The starting design is a 114-residue nanobody set against a core-binding (CB) domain-containing protein from Gammaproteobacteria.

Target sequence: MSTSSFLESIRHILRTKHYSIQTEKAYLLWIKRFIIFNQKRHPKDMGEEEASNYLTYLAVNRNVTSSTQNLALCAIVFMYKHVCERELIPS

Starting nanobody: QVQLVESGGGLVQVGGSLRLSCVVSGSFFIFATVGWYRQAPGKRREMVADISNQGTTNYAGSVKGRFTISRDNAKKTSYLQMNNVKPEDTGVYYCRLTFLSEYWGQGTQVTVSS

In silico complex, binder last:
């Protein structure tokens, strides 16, 4: 599956859940950047280590604000919860 | 892998205080939400408190004003300060860590005696 096709699937889920257009654009941007940072590996083949490394890179190497880093965090969590079918709820 | 180790449980008198700790092995602690849950015999595990990666706290109504959750990101540790404990606070207290998945500790027993 191409990155473009995968991002379109995420866009459809965001629209179905009635996220704002601004949130949709931001989430898609950060998800794309996360994938590219990890050599275009499919998110199903990545996990907490890759997400932690990317978020650390944003803070340490790119000096993003804490609010920007948290936006990236939220986007990555959303992708795994709703697209890669990971459960974030106790069981 | 990720391990969560709770400590600080034990016997405490009604009205007393106790401090629980949860030490986490894992580099992603700073991005995760930490929660404390408890389970009394024959009851469901219930949320007590949680604290987000940004420090936002939530408490169950039954403990609000008596318990305080905190975190120390440098030590990868969460604390639950239990003040003015009541008999109904008796149970096994579990630490929960949530990032992309959830992880649970083994639990620590708290027993409130009169």
């Amino acid at each position: 599956m191409s990155t473009s096709s995968f991002l379109e699937s995420i866009r459809h889920i965001l629209r179905t859940k009635h996220y704002s257009i601004q949130t949709e654009k931001a989430y898609l941007l950060w998800i794309k950047r996360f994938i590219i940072f990890n050599q275009k590996r499919h998110p199903k083949d990545m996990g907490e280590e890759e997400a932690s490394n990317y978020l650390t890179y944003l803070a340490v190497n790119r000096n993003v604000t804490s609010s920007t880093q948290n936006l990236a965090l939220c986007a990555i969590v959303f992708m795994y919860k709703h697209v890669c079918e990971r459960e974030l709820i106790p069981s | 892998q990720v391990q969560l180790v709770e400590s600080g449980g034990g016997l405490v008198q009604v009205g007393g205080s106790l401090r629980l700790s949860c030490v986490v092995s894992g580099s992603f602690f700073i991005f995760a939400t930490v929660g404390w849950y408890r389970q009394a015999p024959g009851k469901r595990r219930e949320m007590v408190a949680d604290i987000s990666n940004q420090g936002t706290t939530n408490y169950a109504g039954s403990v609000k004003g008596r318990f305080t959750i905190s975190r120390d990101n440098a030590k990868k540790t969460s604390y639950l300060q239990m003040n003015n404990v009541k008999p109904e606070d008796t149970g096994v207290y579990y630490c929960r860590l949530t990032f992309l998945s959830e992880y649970w500790g083994q639990g620590t027993q708290v027993t409130v005696s009169s």

Residues are numbered sequentially along each chain, not by an antibody scheme. All structures and binding effects here are computed, and however reasonable they look, none has been measured.

All three CDR loops meet a largely helical face of the target. In CDR1, Phe28 rests against the target's Glu48, and Phe31 covers Ser52, Leu55 and Leu73. In CDR2, Asn53 and Gln54 hydrogen-bond to the target's Asn70. CDR3 lays Phe99 against the target's Glu48, Ala51, Leu73 and Val77, and Leu100 against Gly47, Glu48, Val77 and Tyr80, while Ser101 and Tyr103 hydrogen-bond to Glu48.

Every substitution is made in the nanobody, and each mutant is compared with the parent sequence, the best design up to that point.

## Leucine at 102

What does changing glutamate 102 to leucine do? Predicted affinity rises. In CDR3, Glu102 only grazes Leu88 and Ile89 in a target loop, whereas Leu102 settles against Ile89. An uncharged side chain probably suits these greasy neighbors better than a carboxylate, which is costly to shield from water. This mutant becomes the parent sequence.

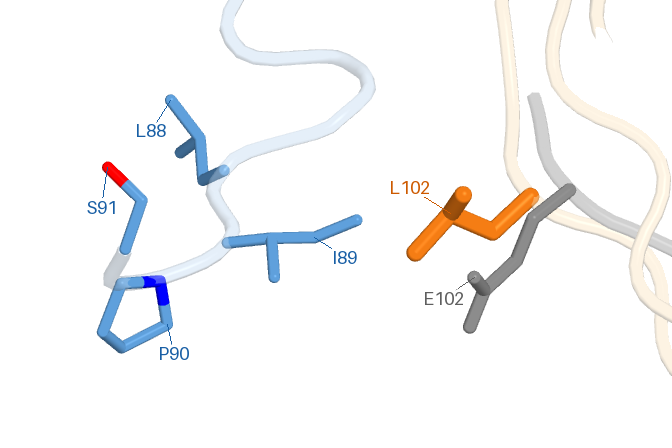
Glutamate 102 to leucine beside the target's Leu88 and Ile89, with the old side chain gray, the new one orange and target residues blue. Dashes in these pictures mark polar contacts in a single prediction; the text goes by what most predictions agree on, which may be fewer bonds.

## A methionine and two lysines

How about glutamine 54 to methionine, arginine 96 to lysine and phenylalanine 99 to lysine? Computed binding drops sharply, and no reliable pose emerges. In the parent, Gln54 touches the target's Asn70 and Arg96 has no stable contact. Phe99 covers the target's Ala51, Leu55 and Val77, so a charge on that nonpolar patch is the likeliest cause, though it is not tested alone.

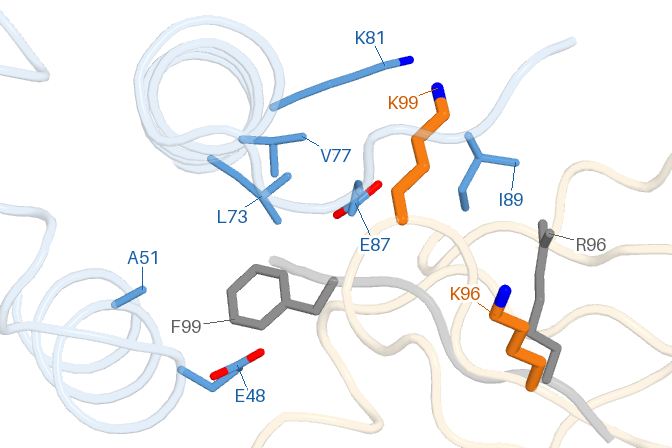
Phenylalanine 99 to lysine and arginine 96 to lysine, overlaid on the parent's pose near the target's Ala51, Leu73 and Val77.

## Three phenylalanines

What follows from phenylalanine 28 to leucine, phenylalanine 31 to alanine and phenylalanine 99 to asparagine? The mutant comes out far behind in the prediction, with no dependable placement. Together the original rings cover the target from Glu48 across Leu55 to Val77. Smaller side chains presumably bury much less of this surface, but the loss cannot be divided among them.

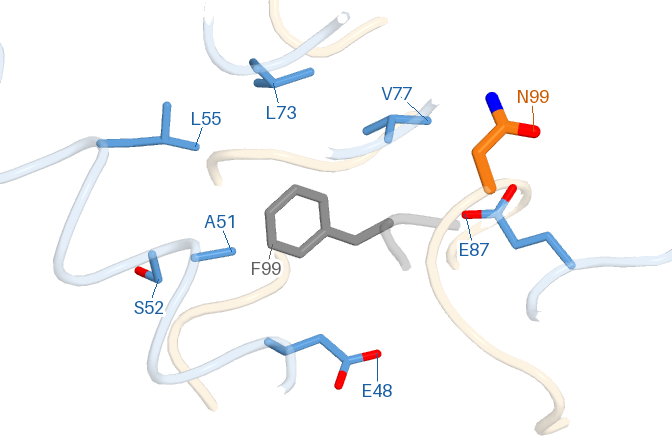
Phenylalanine 99 to asparagine, overlaid on the parent's pose near the target's Ala51, Leu55 and Val77.

## Hydrophobic residues in each loop

Does binding respond to phenylalanine 28 to leucine, glutamine 54 to isoleucine and leucine 102 to phenylalanine? The set is expected to reduce affinity. Leu28 still meets the target's Glu48, and Ile54 still meets Asn70, but Phe102 lacks leucine's contact with Ile89. A new backbone hydrogen bond from the nanobody's Leu100 to Glu48 apparently fails to compensate. Any of the three substitutions could contribute.

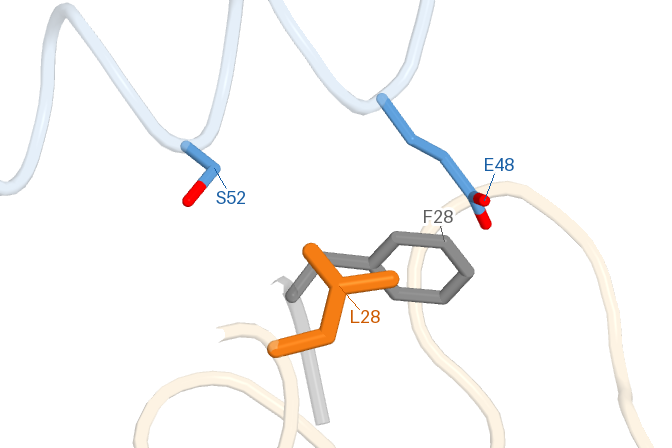
Phenylalanine 28 to leucine beside the target's Glu48 and Ser52.

## Positions 53, 99 and 101

What happens with asparagine 53 to tyrosine, phenylalanine 99 to leucine and serine 101 to threonine? Predicted affinity falls steeply. Tyr53 keeps the hydrogen bond to the target's Asn70 and reaches Leu73, and Thr101 preserves the bonds to Glu48. Leu99, however, touches only Glu48 and Leu73, giving up Ala51, Leu55 and Val77, and the nanobody shifts position. Hydrophobicity alone may not replace the ring's shape, although the other substitutions cloud that reading.

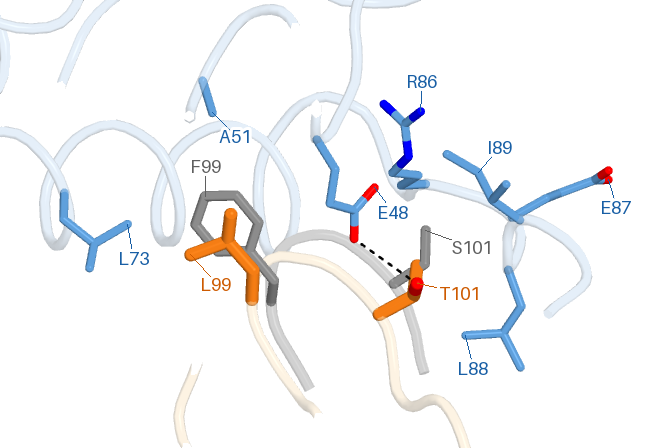
Phenylalanine 99 to leucine and serine 101 to threonine near the target's Glu48, Ala51 and Leu73.

## Positions 31, 33 and 53

How do phenylalanine 31 to tyrosine, threonine 33 to arginine and asparagine 53 to tryptophan fare? Together they come out ahead in the prediction. Tyr31 retains the ring's contacts with the target's Ser52, Leu55 and Leu73, and adds hydrogen bonds to Gln69 and to both the side chain and backbone of Thr56. Trp53 still hydrogen-bonds to Asn70 while spreading over Gln69, Asn70 and Leu73. Neither residue at 33 holds a steady contact.

Aromatics with a polar group seem well matched to this boundary between greasy and polar surface, though no substitution can take sole credit. All three join the parent sequence.

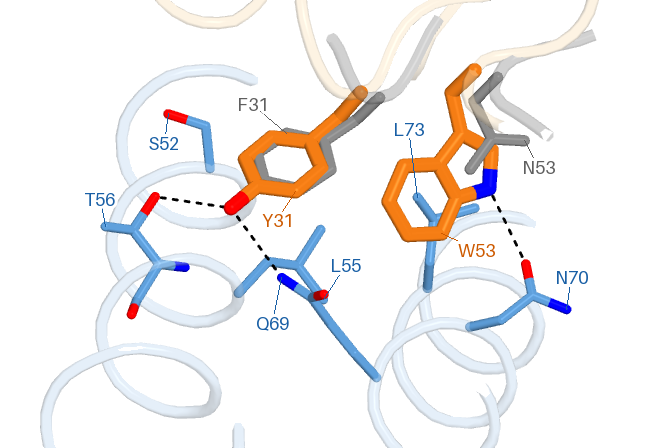
Phenylalanine 31 to tyrosine and asparagine 53 to tryptophan beside the target's Leu55, Thr56, Gln69, Asn70 and Leu73.

## Isoleucine at 31

What is the effect of tyrosine 31 to isoleucine alone? It is predicted to be strongly deleterious, leaving the pose uncertain. Isoleucine is hydrophobic, but it is short and branched, with no hydroxyl to offer the target's Thr56 or Gln69. Since phenylalanine supported a pose without that hydroxyl, losing the flat ring over Leu55 and Leu73 probably matters too.

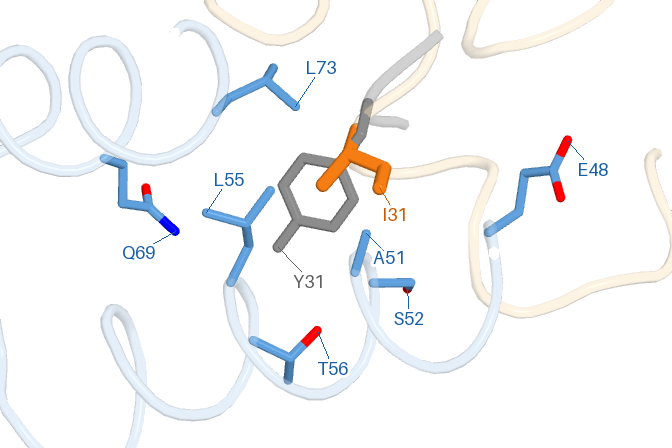
Tyrosine 31 to isoleucine near the target's Leu55, Thr56, Gln69 and Leu73.

## Tryptophan at 28

And phenylalanine 28 to tryptophan? Computed binding goes up. Phe28 lies against the target's Glu48 alone, while the larger indole extends to Glu49. Glutamate has a nonpolar stem beneath its charged tip, and a broader ring plausibly covers more of these stems. Trp28 is carried forward.

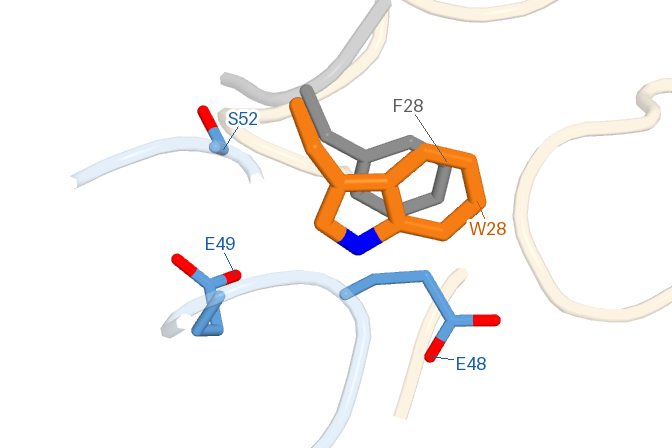
Phenylalanine 28 to tryptophan beside the target's Glu48, Glu49 and Ser52.

## Glutamine at 30

Does isoleucine 30 to glutamine matter? The substitution is predicted to be neutral. Ile30 in CDR1 has no lasting contact with the target, and Gln30 merely brushes Thr56. The position appears too peripheral for this change in polarity to register, and the parent keeps isoleucine.

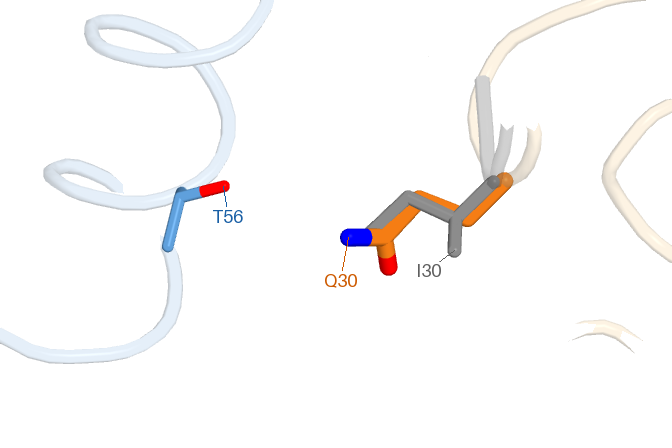
Isoleucine 30 to glutamine near the target's Thr56.

## Asparagine at 52

What about the nanobody's serine 52 to asparagine? Predicted affinity hardly moves. Although the position adjoins Trp53 in CDR2, neither side chain engages the target, so the exchange has little to alter. Serine stays.

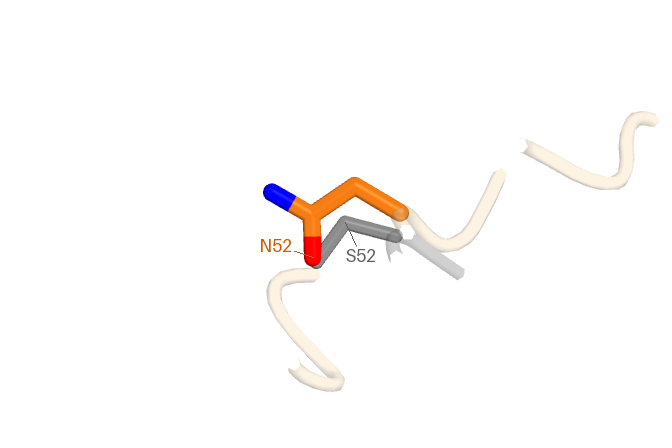
Serine 52 to asparagine, with no target residue close enough to draw.

## Two glycines and an alanine

Where do serine 27 to glycine, tyrosine 31 to alanine and leucine 100 to glycine lead? They are expected to reduce affinity greatly, and the complex cannot be modelled with confidence. The substitutions remove Ser27's hydrogen-bonding group for the target's Glu49, the Tyr31 ring, and the leucine that lies against Val77 and Tyr80. Glycines may also loosen the loops, so several causes are possible.

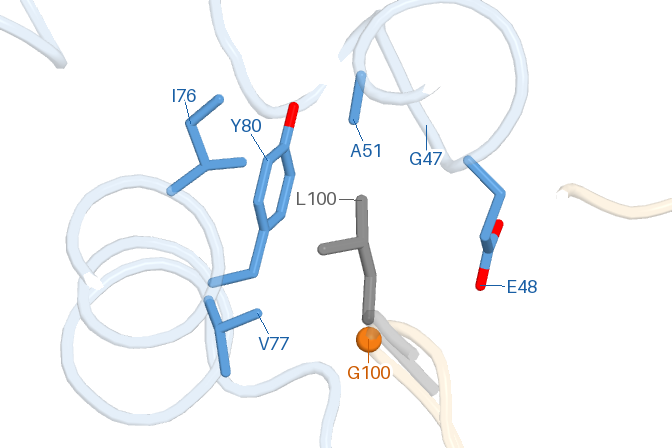
Leucine 100 to glycine, overlaid on the parent's pose near the target's Gly47, Val77 and Tyr80.

## Aspartate at 31

How does tyrosine 31 to aspartate compare? Computed binding goes down heavily, with no convincing pose. Aspartate can accept hydrogen bonds, but it is probably too short to reach tyrosine's partners on the target, Thr56 and Gln69. It would also put a charge beside Leu55 and Leu73. As with isoleucine, one part of tyrosine's chemistry seems insufficient without the ring.

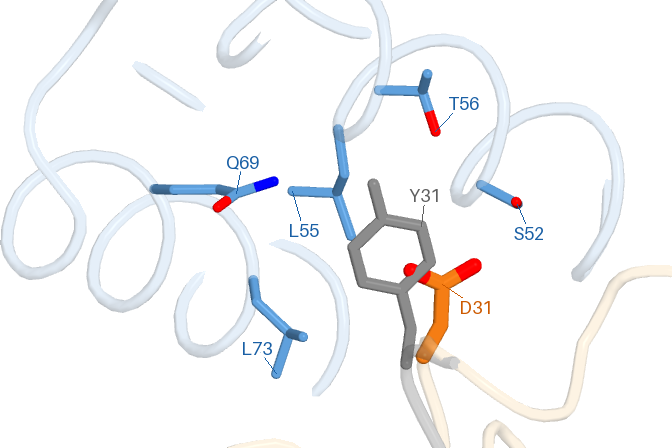
Tyrosine 31 to aspartate, overlaid on the parent's pose near the target's Leu55, Thr56, Gln69 and Leu73.

## Positions 31, 99 and 103

What comes of tyrosine 31 to tryptophan, phenylalanine 99 to arginine and tyrosine 103 to glycine? The mutant lands far behind in the prediction and finds no trustworthy orientation. Tryptophan may not fit tyrosine's niche, arginine brings charge to the target's nonpolar patch, and glycine cannot reproduce Tyr103's hydrogen bond and ring contact with Glu48. This result alone cannot rule out tryptophan at 31.

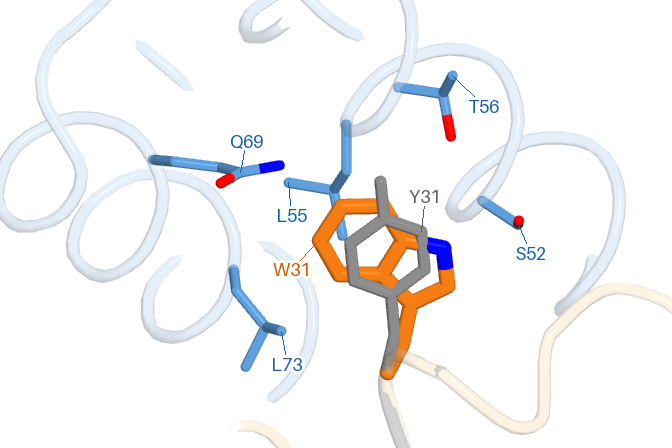
Tyrosine 31 to tryptophan, overlaid on the parent's pose near the target's Leu55, Thr56 and Gln69.

## Three changes in CDR3

What if phenylalanine 99 goes to glutamine, serine 101 to alanine and tyrosine 103 to aspartate? Predicted affinity falls a long way, and the pose is unresolved. All three original residues touch the target's Glu48. Ser101 now bonds through the backbone, which alanine could preserve. Stronger suspects are the polar Gln99 over the target's Leu73 and Val77, and Asp103, whose charge could repel Glu48.

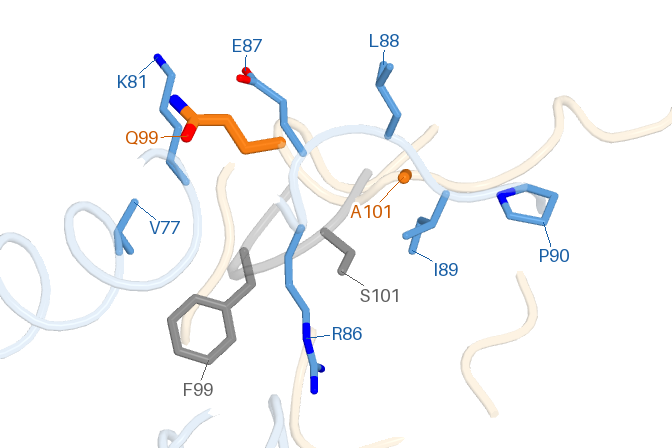
Phenylalanine 99 to glutamine and serine 101 to alanine, overlaid on the parent's pose near the target's Val77, Glu87 and Ile89.

## Positions 28, 54 and 99

How does the design take tryptophan 28 to tyrosine, glutamine 54 to arginine and phenylalanine 99 to tryptophan? The combination is predicted to be highly deleterious, with no well-defined complex. Tyr28 offers a smaller ring to the target's Glu48 and Glu49, and Arg54 brings a charge toward Asn70. Trp99 may be too bulky for the space between Ala51, Leu55, Leu73 and Val77, but there are no reliable contacts to confirm this.

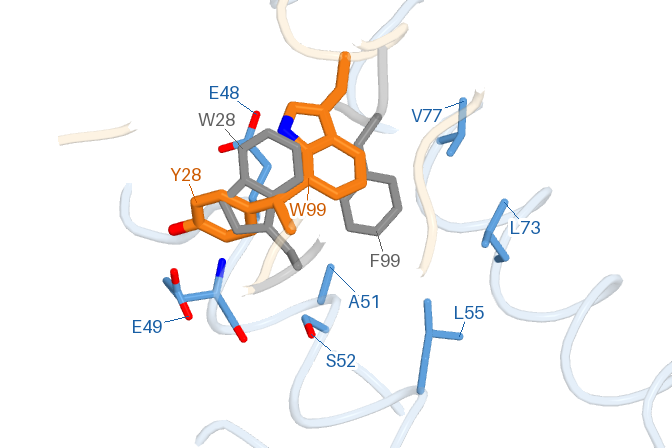
Phenylalanine 99 to tryptophan and tryptophan 28 to tyrosine, overlaid on the parent's pose near the target's Glu48, Glu49, Leu55 and Val77.

## Positions 31, 100 and 102

What about tyrosine 31 to leucine, leucine 100 to tryptophan and leucine 102 to methionine? Computed binding plunges, and the nanobody's placement is unclear. Leu31 lacks the ring and hydroxyl, as isoleucine did, and Trp100 could crowd the target's Val77 and Tyr80. Leu102 by now only skims the target's Glu87 and Ile89, making methionine the least likely cause.

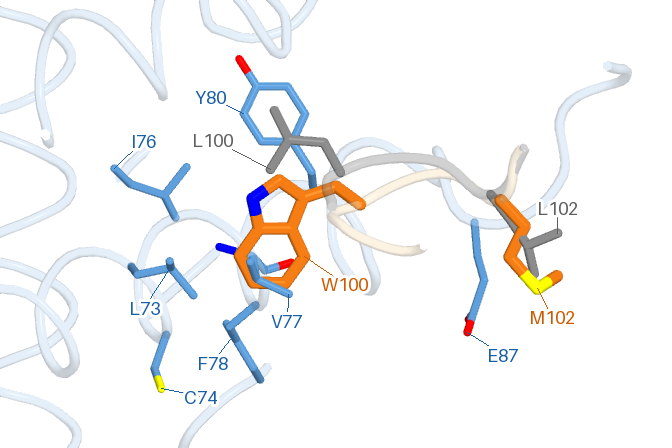
Leucine 100 to tryptophan and leucine 102 to methionine, overlaid on the parent's pose near the target's Val77, Tyr80 and Glu87.

## Phenylalanine at 100

What does leucine 100 to phenylalanine do by itself? It is expected to reduce affinity substantially. Phe100 keeps leucine's contacts and even adds the target's Ala51 and Ile76. Yet the nanobody's Phe99 loses Leu55 and Val77, and Tyr103 no longer lies against Glu48. The larger ring appears to make room at its neighbors' expense, a reminder to judge a substitution across the whole interface.

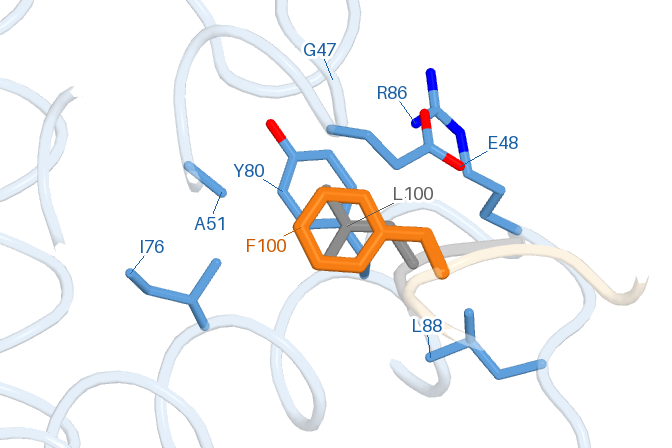
Leucine 100 to phenylalanine beside the target's Gly47, Glu48, Ala51, Ile76 and Tyr80.

## Serine at 98

Does threonine 98 to serine register? The mutant comes out about level in the prediction. Neither residue makes steady contact with the target, and the missing methyl group seems to matter little even next to Phe99. The parent retains threonine.

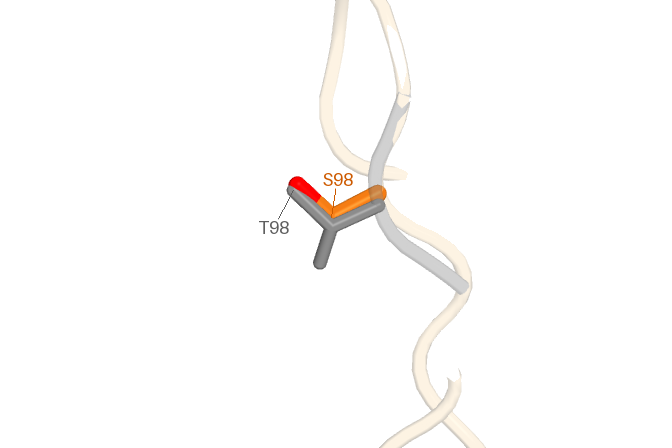
Threonine 98 to serine, with no target residue near enough to show.

## Tyrosine at 102

What changes with leucine 102 to tyrosine? Predicted affinity is essentially the same. Tyr102 leans on the target's Leu88 in place of leucine's faint contacts with Glu87 and Ile89. This looks like an even trade at the rim of the interface, and leucine remains.

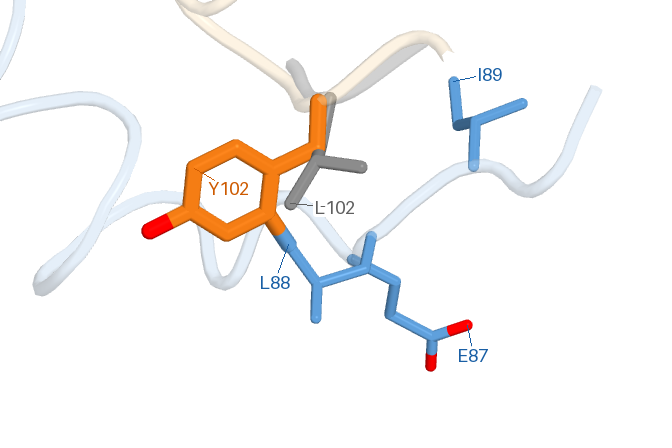
Leucine 102 to tyrosine beside the target's Glu87, Leu88 and Ile89.

## The final design and what the target favors

The best design overall is the mutant that introduced Trp28. It carries phenylalanine 28 to tryptophan, phenylalanine 31 to tyrosine, threonine 33 to arginine, asparagine 53 to tryptophan and glutamate 102 to leucine. It comes out far ahead of the starting design in the prediction, with a confidently modelled interface.

Final nanobody: QVQLVESGGGLVQVGGSLRLSCVVSGSWFIYARVGWYRQAPGKRREMVADISWQGTTNYAGSVKGRFTISRDNAKKTSYLQMNNVKPEDTGVYYCRLTFLSLYWGQGTQVTVSS

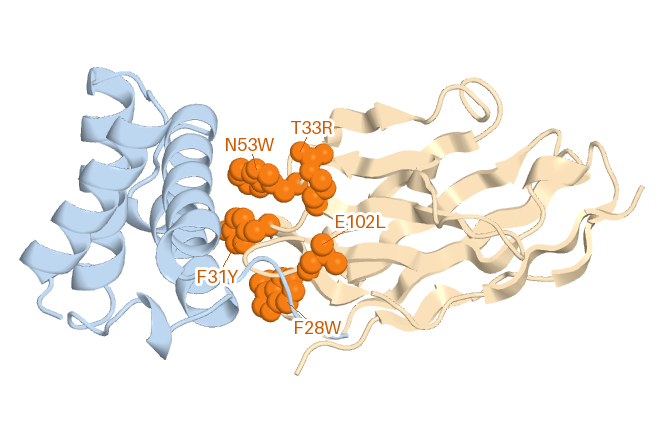
The final complex, with the target pale blue, the nanobody pale orange and side chains that differ from the start as orange spheres.

The predictions favor a close-fitting hydrophobic cover for the target's Ala51, Leu55, Leu73, Val77 and Tyr80, supplied by the nanobody's Tyr31, Phe99 and Leu100. Position 31 prefers an aromatic ring, with tyrosine also bonding to the target's Thr56 and Gln69. Phenylalanine is the safest choice at 99, since every mutant replacing it falls far behind in the prediction, though always alongside other substitutions. At 100, leucine is favored over the bulkier phenylalanine.

Around this core, the modelled interface has Trp28 over the target's Glu48 and Glu49, and Trp53 beside Gln69, Asn70 and Leu73. Hydrogen bonds run from the nanobody's Ser27 to Glu49, from Ser101 and Tyr103 to Glu48, and from framework Trp104 to Ser91. Position 102 does comparably with leucine or tyrosine, while the changes tried at 30, 52 and 98 make little predicted difference. Above all, the predictions argue against losing the rings at 31 and 99, placing charge on the nonpolar patch, or enlarging a core side chain until it displaces its neighbors.